User: What does the starting design look like, and how does it sit?

Expert: It is an antibody Fv against dihydroneopterin aldolase. All structures and outcomes here come from computation, not measurement.

Target: MPTDAQNACFEAGIKFGSLYHQFAGTPVSPESADSLARAIEESIANQPYCEAVRVTIRRDELEAALEDATADYTELTGRFLDVEMDIEYEGTAVQTKMEMEDGYPLMKLVSVEE

Starting design: VH: QVQLQESGPGLVAPSQSLSITCTVSGFSVTGDHVNWVRQPPGKGLEWLGMIKSDDYKYYNSALKSRLSISKDNSKSQVFLKMNSLHTDDTARYYCARSVQRIFDYWGQGTTVTVSS VL: DIVLTQSPASLSASVGETVTITCRASGNIFGRLAWYQQKQGKSPQLLVYYAERLADGVPSRFSGSGSGTQYSLKINSLQPDDFGSYYCQHVNRGYTFGGGTKLEIK

Here is the predicted structure of the unmutated complex.
């Protein structure tokens, strides 16, 4: 039988996968970044075992990407996202975060508390 | 509109048990979590415990052996019970809703005095 | 169990001054920290969550900051209505409050 910690980490992976693949590619601008971040949080926080989700869309990175562009928006990618989630499964608590590493949005476990 | 209201005994003798009721409206106790917090006169806040929407419970580790939290979904009520009271348990007792790990709505609190 | 140490325990300041209250955690809390204001005789009210996000309706003269084990609440341009007590809180599956800071207006 899988442990509660194993199940909690699996749920964290599912929530991160859902978040990234559901919202990557969405048009975003510096002006819309905060409202989009809140919408992502609300969408993911409704899922089972998700106790909290915090999304920051990095406005400085968006402004840098748009500096020489003709459009006022770009596509949301992991470059612009900071994500943290708190998952609880049967009393086990898992804290997670996303970090960009070499152009890849790597999901990491920060802590597991049984 | 979200509201929480505590109702308790006022005065309780040492060594007895304390029972406090939190009556809620404007949200469901099957949808959100409810926390208990106390504040002794002139002192700081102390978290006592939480009952989650799915009935899972957490307690302050220092008080866990004396605490019990339960709820009645049909009455929209959450209950705190504390055994083996001491005069140091004299405090104002609050219930508060938590969402996304923040306490966004609090009751007014009810004062419980533990005295012979 | 995480222990939060707030400082100072009390302070006095004049209207228009800027004050900073600190909260030190006994271990890394990864930004899971909230700040509450409690005015005399009232229930606490949320000011800041996740270390630096202002709750709805909170004036921008309040700001939170910090990471790891060190966190701060800053109040710019102190107003008479800011009198009261301030508490930090570690937020996880359980919750721990700091000891509080009483802010008195000169």
């Amino acid at each position: 039988m899988p442990t509660d910690a194993q199940n909690a980490c699996f749920e964290a992976g599912i929530k991160f996968g859902s978040l990234y693949h559901q919202f990557a590619g969405t048009p975003v601008s510096p002006e819309s970044a905060d409202s989009l971040a809140r919408a992502i949080e609300e969408s993911i926080a409704n899922q089972p075992y998700c106790e909290a989700v915090r999304v920051t869309i990095r406005r400085d990175e968006l402004e840098a990407a748009l500096e020489d562009a003709t459009a006022d928006y770009t596509e949301l990618t992991g470059r612009f996202l900071d994500v943290e989630m708190d998952i609880e499964y049967e009393g086990t608590a898992v804290q997670t975060k996303m970090e960009m590493e070499d152009g890849y949005p790597l999901m990491k476990l920060v802590s597991v508390e049984e | 509109q979200v509201q929480l209201q505590e109702s308790g005994p006022g005065l309780v003798a040492p060594s007895q048990s304390l029972s406090i009721t939190c009556t809620v409206s404007g949200f469901s106790v099957t949808g959100d979590h409810v926390n208990w917090v106390r504040q002794p006169p002139g002192k700081g806040l102390e978290w006592l415990g939480m009952i989650k929407s799915d009935d899972y419970k957490y307690y302050n580790s220092a008080l866990k052996s004396r605490l019990s939290i339960s709820k009645d979904n049909s009455k929209s009520q959450v209950f705190l019970k504390m055994n083996s009271l001491h005069t140091d348990d004299t405090a104002r007792y609050y219930c508060a809703r938590s969402v996304q790990r923040i306490f966004d709505y609090w009751g007014q609190g009810t004062t419980v005095t533990v005295s012979s | 169990d995480i222990v939060l140490t707030q400082s100072p325990a009390s302070l006095s300041a004049s209207v228009g001054e800027t004050v900073t209250i600190t909260c030190r955690a006994s271990g890394n809390i990864f930004g899971r920290l909230a700040w509450y204001q409690q005015k005399q005789g009232k229930s606490p009210q949320l000011l800041v969550y996740y270390a630096e996000r202002l709750a709805d309706g909170v004036p921008s003269r309040f700001s939170g900051s910090g990471s790891g084990t060190q966190y701060s609440l800053k109040i710019n341009s102190l107003q008479p209505d800011d009198f009261g007590s301030y508490y930090c809180q570690h937020v996880n599956r359980g919750y721990t409050f700091g000891g509080g800071t009483k802010l008195e207006i000169k």

Numbering is sequential along each chain; binder residues carry VH or VL, and unlabelled residues are the target's. The Fv lies across a largely acidic face of strands and nearby loops. VH reaches Glu51, Asp86 and Glu88, while VL stretches from helical Glu41 across Arg54 and Glu84 to Glu113.

User: What happens with VL Tyr50Val and Asn92Leu?

Expert: VL Tyr50 rests on Arg54, and VL Asn92 hydrogen-bonds to Glu113. The mutant ranks far lower than the start, with no reliable pose. Losing the ring or the polar amide could be responsible.

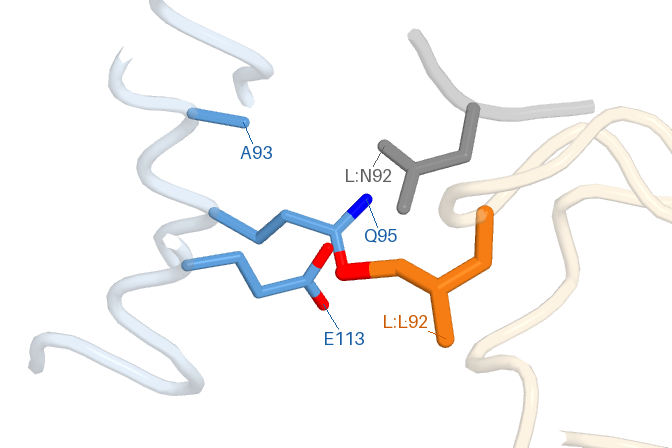
VL Asn92Leu near Gln95 and Glu113, with old side chain gray, new orange and target residues blue. Only one of the repeated predictions is pictured each time, with dashes for its possible hydrogen bonds; the description keeps to bonds found in a majority of the models.

User: And VL Phe30Glu with Tyr50Trp?

Expert: VL Phe30 lies against Val110, and VL Tyr50 against Arg54. This one ranks higher and becomes the incumbent, the best so far. The tryptophan covers Ala52, Val53, Arg54 and Glu84, with a backbone hydrogen bond to Arg54, and VL Glu52 gains a salt bridge to Arg54. Broader packing may outweigh placing VL Glu30 near like-charged Glu84, though neither substitution is tested alone.

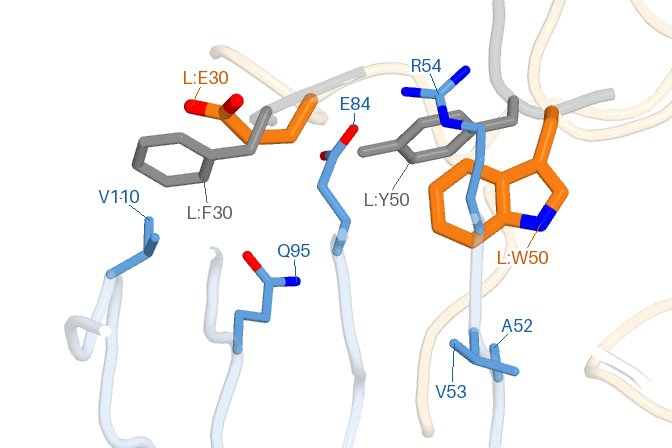
VL Tyr50Trp and Phe30Glu with Ala52, Arg54, Glu84 and Val110.

User: What about VL Trp50Ile and Arg53Leu?

Expert: VL Trp50 covers that strand patch. VL Arg53 pairs with Glu41, packs against Arg54 and hydrogen-bonds to Val55's backbone, though close to positive Arg38. The mutant is expected to be a far weaker binder. Its placement is uncertain, perhaps because aliphatic side chains replace neither the broad ring nor the charge.

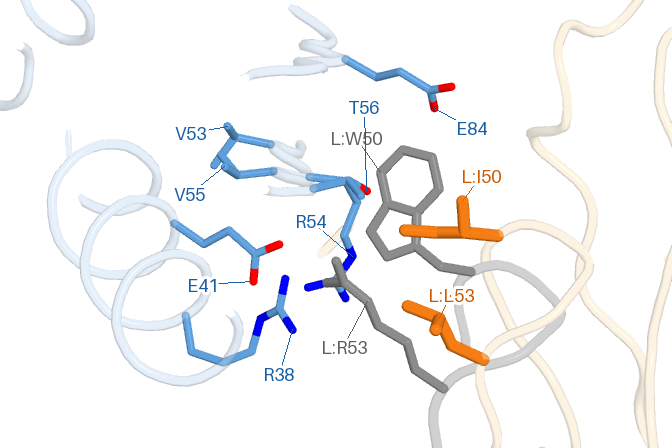
VL Trp50Ile and Arg53Leu with Glu41, Arg54 and Val55.

User: How do VL Asn92Val and Arg93Gly fare?

Expert: In the incumbent, VL Asn92 only grazes Gln95 and Glu113, while VL Arg93 hydrogen-bonds to the backbones of Gly91, Glu113 and Glu114. Together they rank lower. Valine still grazes the same pair, and glycine merely brushes Glu113, so the lost backbone bonds are the likelier cause.

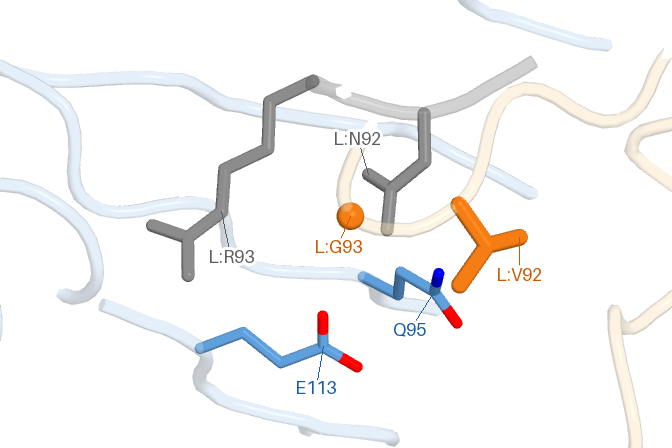
VL Arg93Gly and Asn92Val near Gln95 and Glu113, with the old binder laid onto the new pose.

User: Suppose VH Val29Leu and Asp55Gly accompany VL Trp50Tyr?

Expert: Neither VH residue touches the target consistently; VL Trp50 spans Ala52 to Arg54, plus Glu84. A weaker binder is predicted. The VH positions still make no lasting contact, and tyrosine reaches only Arg54, suggesting that the larger ring matters.

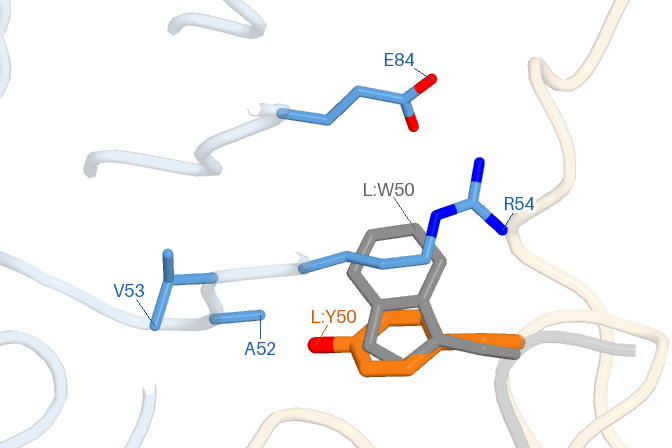
VL Trp50Tyr with Ala52, Val53, Arg54 and Glu84.

User: What do VL Arg32Ile and Arg93Ile do?

Expert: VL Arg32 forms salt bridges with Glu84 and Asp86 and leans on Gln95; VL Arg93 holds the backbone around Glu113. The mutant ranks far below the incumbent, and no dependable pose emerges. Removing two positive hydrogen-bond donors probably suits this acidic face poorly.

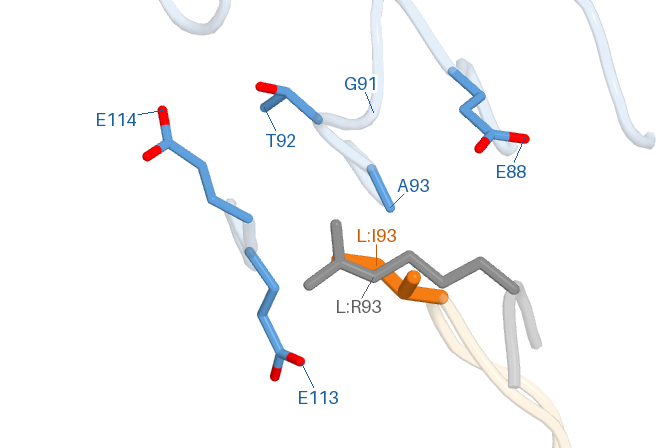
VL Arg93Ile with Gly91, Glu113 and Glu114.

User: And VH Arg101Asn with VL Arg53Gly and Asn92Ser?

Expert: VH Arg101 bridges Asp86 and Glu88, VL Arg53 pairs with Glu41, and VL Asn92 brushes Gln95 and Glu113. Predicted binding is much weaker. Asparagine and glycine hardly reach the target. Serine bonds to Gln95 and VL Arg93 picks up Glu88, apparently too little to offset the lost salt bridges.

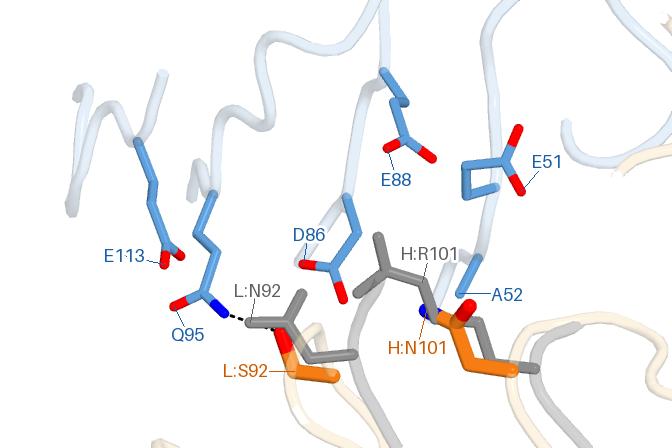
VH Arg101Asn and VL Asn92Ser with Asp86, Glu88 and Gln95.

User: How about VH Tyr58Phe and VL Arg32Leu?

Expert: VH Tyr58 hydrogen-bonds to Glu88 and packs against it and Gly91, while VL Arg32 engages Glu84 and Asp86. This pair ranks far lower, without a trustworthy pose. Each removes a partner for target carboxylates, so either could contribute.

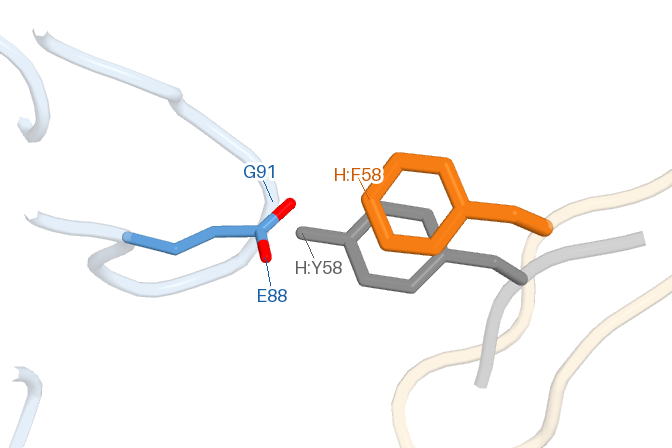
VH Tyr58Phe with Glu88 and Gly91.

User: What comes of VH Gln100Met with VL Trp50Gln and Arg53Trp?

Expert: VH Gln100 touches Ala45 and Ala52 and bonds to the backbones of Glu51 and Val53. VL Trp50 and Arg53 both press on Arg54, the latter also pairing with Glu41. The result is expected to be a much weaker binder. Methionine packs without hydrogen bonds, glutamine reaches only Val53 and Arg54, and the new tryptophan rests on Arg38. Lost polar contacts and reduced strand coverage plausibly add up.

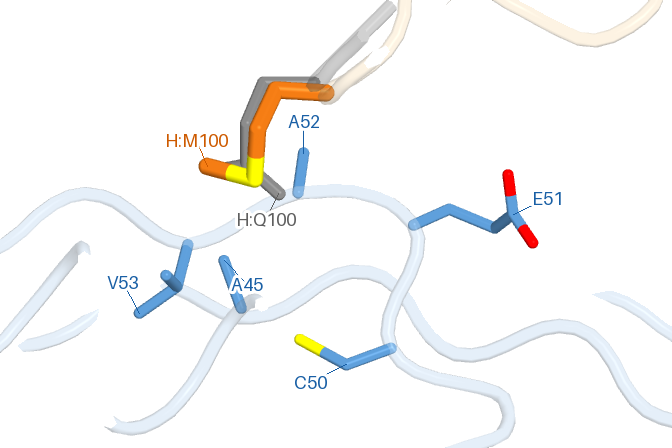
VH Gln100Met with Ala45, Glu51, Ala52 and Val53.

User: And VL Arg32Glu with Glu52Gly?

Expert: Both original residues form salt bridges, VL Arg32 with Glu84 and Asp86, and VL Glu52 with Arg54. The ranking is far lower, and the pose is unresolved. Glutamate facing two carboxylates would likely be repelled, while glycine cannot pair with Arg54.

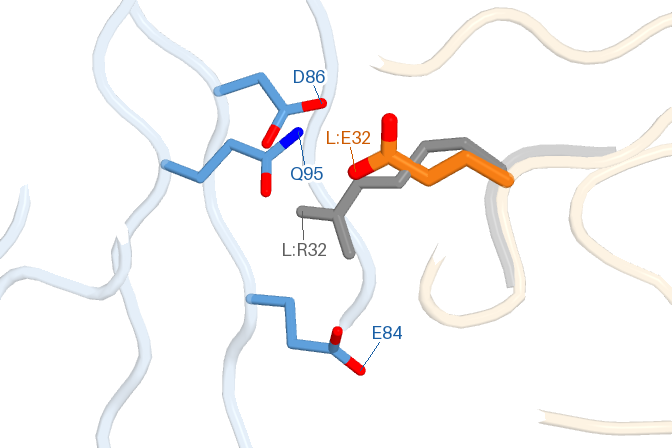
VL Arg32Glu with Glu84 and Asp86, with the mutant laid onto the earlier design's pose.

User: What about VL Arg32Asp, Glu52His and Arg53Ile?

Expert: These residues pair with Glu84 and Asp86, Arg54, and Glu41, respectively. This mutant also ranks far lower and lacks a convincing pose. Every VL Arg32 replacement so far, greasy or acidic, shares that fate, which suggests its charge matters, although other substitutions always accompany it.

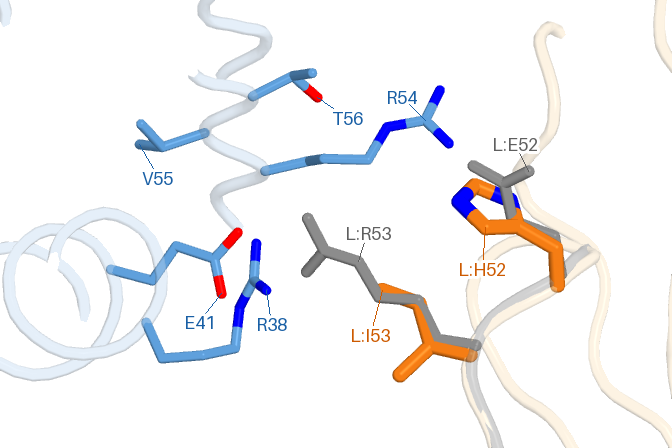
VL Arg53Ile and Glu52His with Glu41 and Arg54, with the mutant laid onto the earlier design's pose.

User: How do VH His33Thr and Gln100Arg turn out?

Expert: VH His33 hydrogen-bonds to Glu51, and VH Gln100 to the backbone of that strand. A far weaker binder is expected. Threonine loses contact, and arginine trades the strand bonds for Asn46 while still touching Ala45. Added positive charge apparently cannot make up for the lost hold around Glu51.

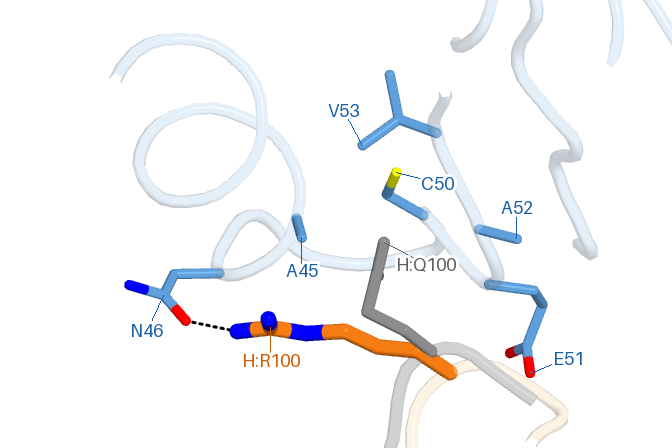
VH Gln100Arg with Ala45, Asn46, Glu51 and Val53.

User: And VH Arg101Lys with VL Glu52Asp and Val91Asn?

Expert: VH Arg101 bridges Asp86 and Glu88, VL Glu52 pairs with Arg54, and VL Val91 has no regular target contact. The mutant ranks higher, so all three carry forward into the new incumbent. Lysine and aspartate keep those salt bridges, and asparagine makes no steady contact. Conserved charges may explain why the swaps are tolerated, but the contacts do not explain the gain.

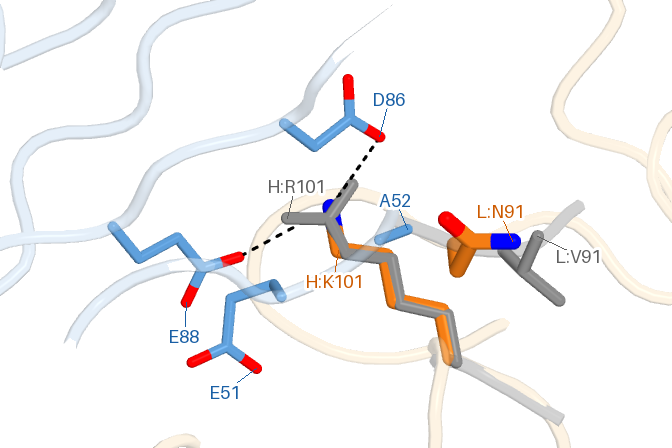
VH Arg101Lys and VL Val91Asn with Asp86 and Glu88.

User: What happens with VH Tyr56Arg plus VL Asn92Gly and Gly94Leu?

Expert: VH Tyr56 lies on Glu90 and Gly91. VL Asn92 now bonds to Glu113, and VL Gly94 has no steady partner. Expected to be a stronger binder, this mutant takes over as incumbent. Arginine keeps the packing and adds a salt bridge to Glu90, while neither new VL residue holds the target. That charge pair is a plausible reason, though it is not isolated.

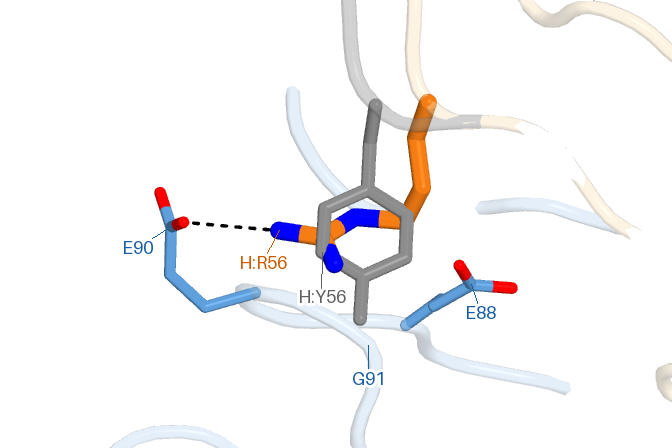
VH Tyr56Arg with Glu88, Glu90 and Gly91.

User: How about VH Tyr58Phe with VL Arg53Leu and Arg93Asn?

Expert: VH Tyr58 bonds to Glu88. VL Arg53 pairs with Glu41 and bonds to Val55, and VL Arg93 adds a Glu113 salt bridge to its backbone bonds. The combination ranks lower. Phenylalanine just grazes Glu88, leucine keeps only Arg54 packing, and asparagine only Ala93. VH Arg56 also shifts from Glu90 to Glu88. The missing polar contacts probably outweigh any relief of repulsion near Arg38 and Arg54.

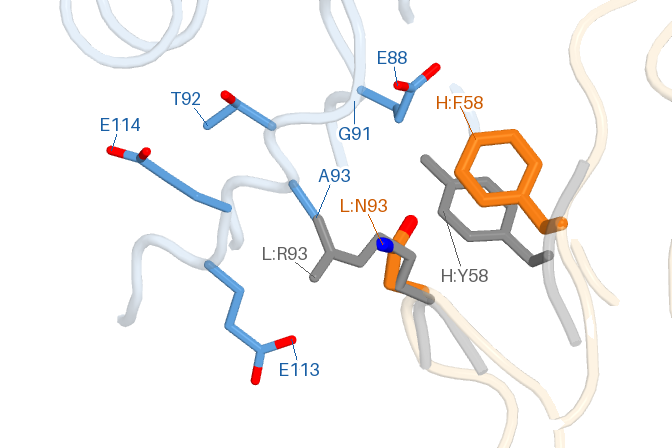
VL Arg93Asn and VH Tyr58Phe with Glu88, Ala93 and Glu113.

User: Which design is best overall?

Expert: The incumbent, carrying VH Tyr56Arg and Arg101Lys with VL Phe30Glu, Tyr50Trp, Glu52Asp, Val91Asn, Asn92Gly and Gly94Leu. It ranks far higher than the start, with a confidently predicted interface.

Final design: VH: QVQLQESGPGLVAPSQSLSITCTVSGFSVTGDHVNWVRQPPGKGLEWLGMIKSDDRKYYNSALKSRLSISKDNSKSQVFLKMNSLHTDDTARYYCARSVQKIFDYWGQGTTVTVSS VL: DIVLTQSPASLSASVGETVTITCRASGNIEGRLAWYQQKQGKSPQLLVYWADRLADGVPSRFSGSGSGTQYSLKINSLQPDDFGSYYCQHNGRLYTFGGGTKLEIK

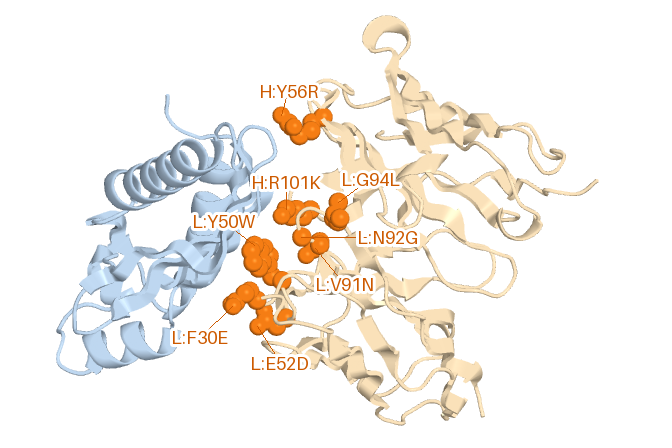
The final complex, target pale blue and binder pale orange, with side chains that differ from the start as orange spheres.

User: What does this target want from a binder?

Expert: The predictions favor positive side chains placed against its carboxylates: VL Arg32 at Glu84 and Asp86, lysine or arginine at VH 101 by Asp86, VH Lys52 at Glu51 and Glu88, VH Arg56 at Glu90, VL Arg53 at Glu41, and VL Arg93 at Glu113 and the nearby backbone. Around Arg54, they favor tryptophan's broad ring at VL 50 and an acid at VL 52. VH His33, Tyr58 and Gln100 are best kept polar and able to hydrogen-bond, whereas VL 92 can do without a side chain.

They disfavor shrinking VL 50, making VL 32 acidic, or replacing the interface arginines with uncharged residues. Because substitutions always come in groups, each single-position preference remains an inference.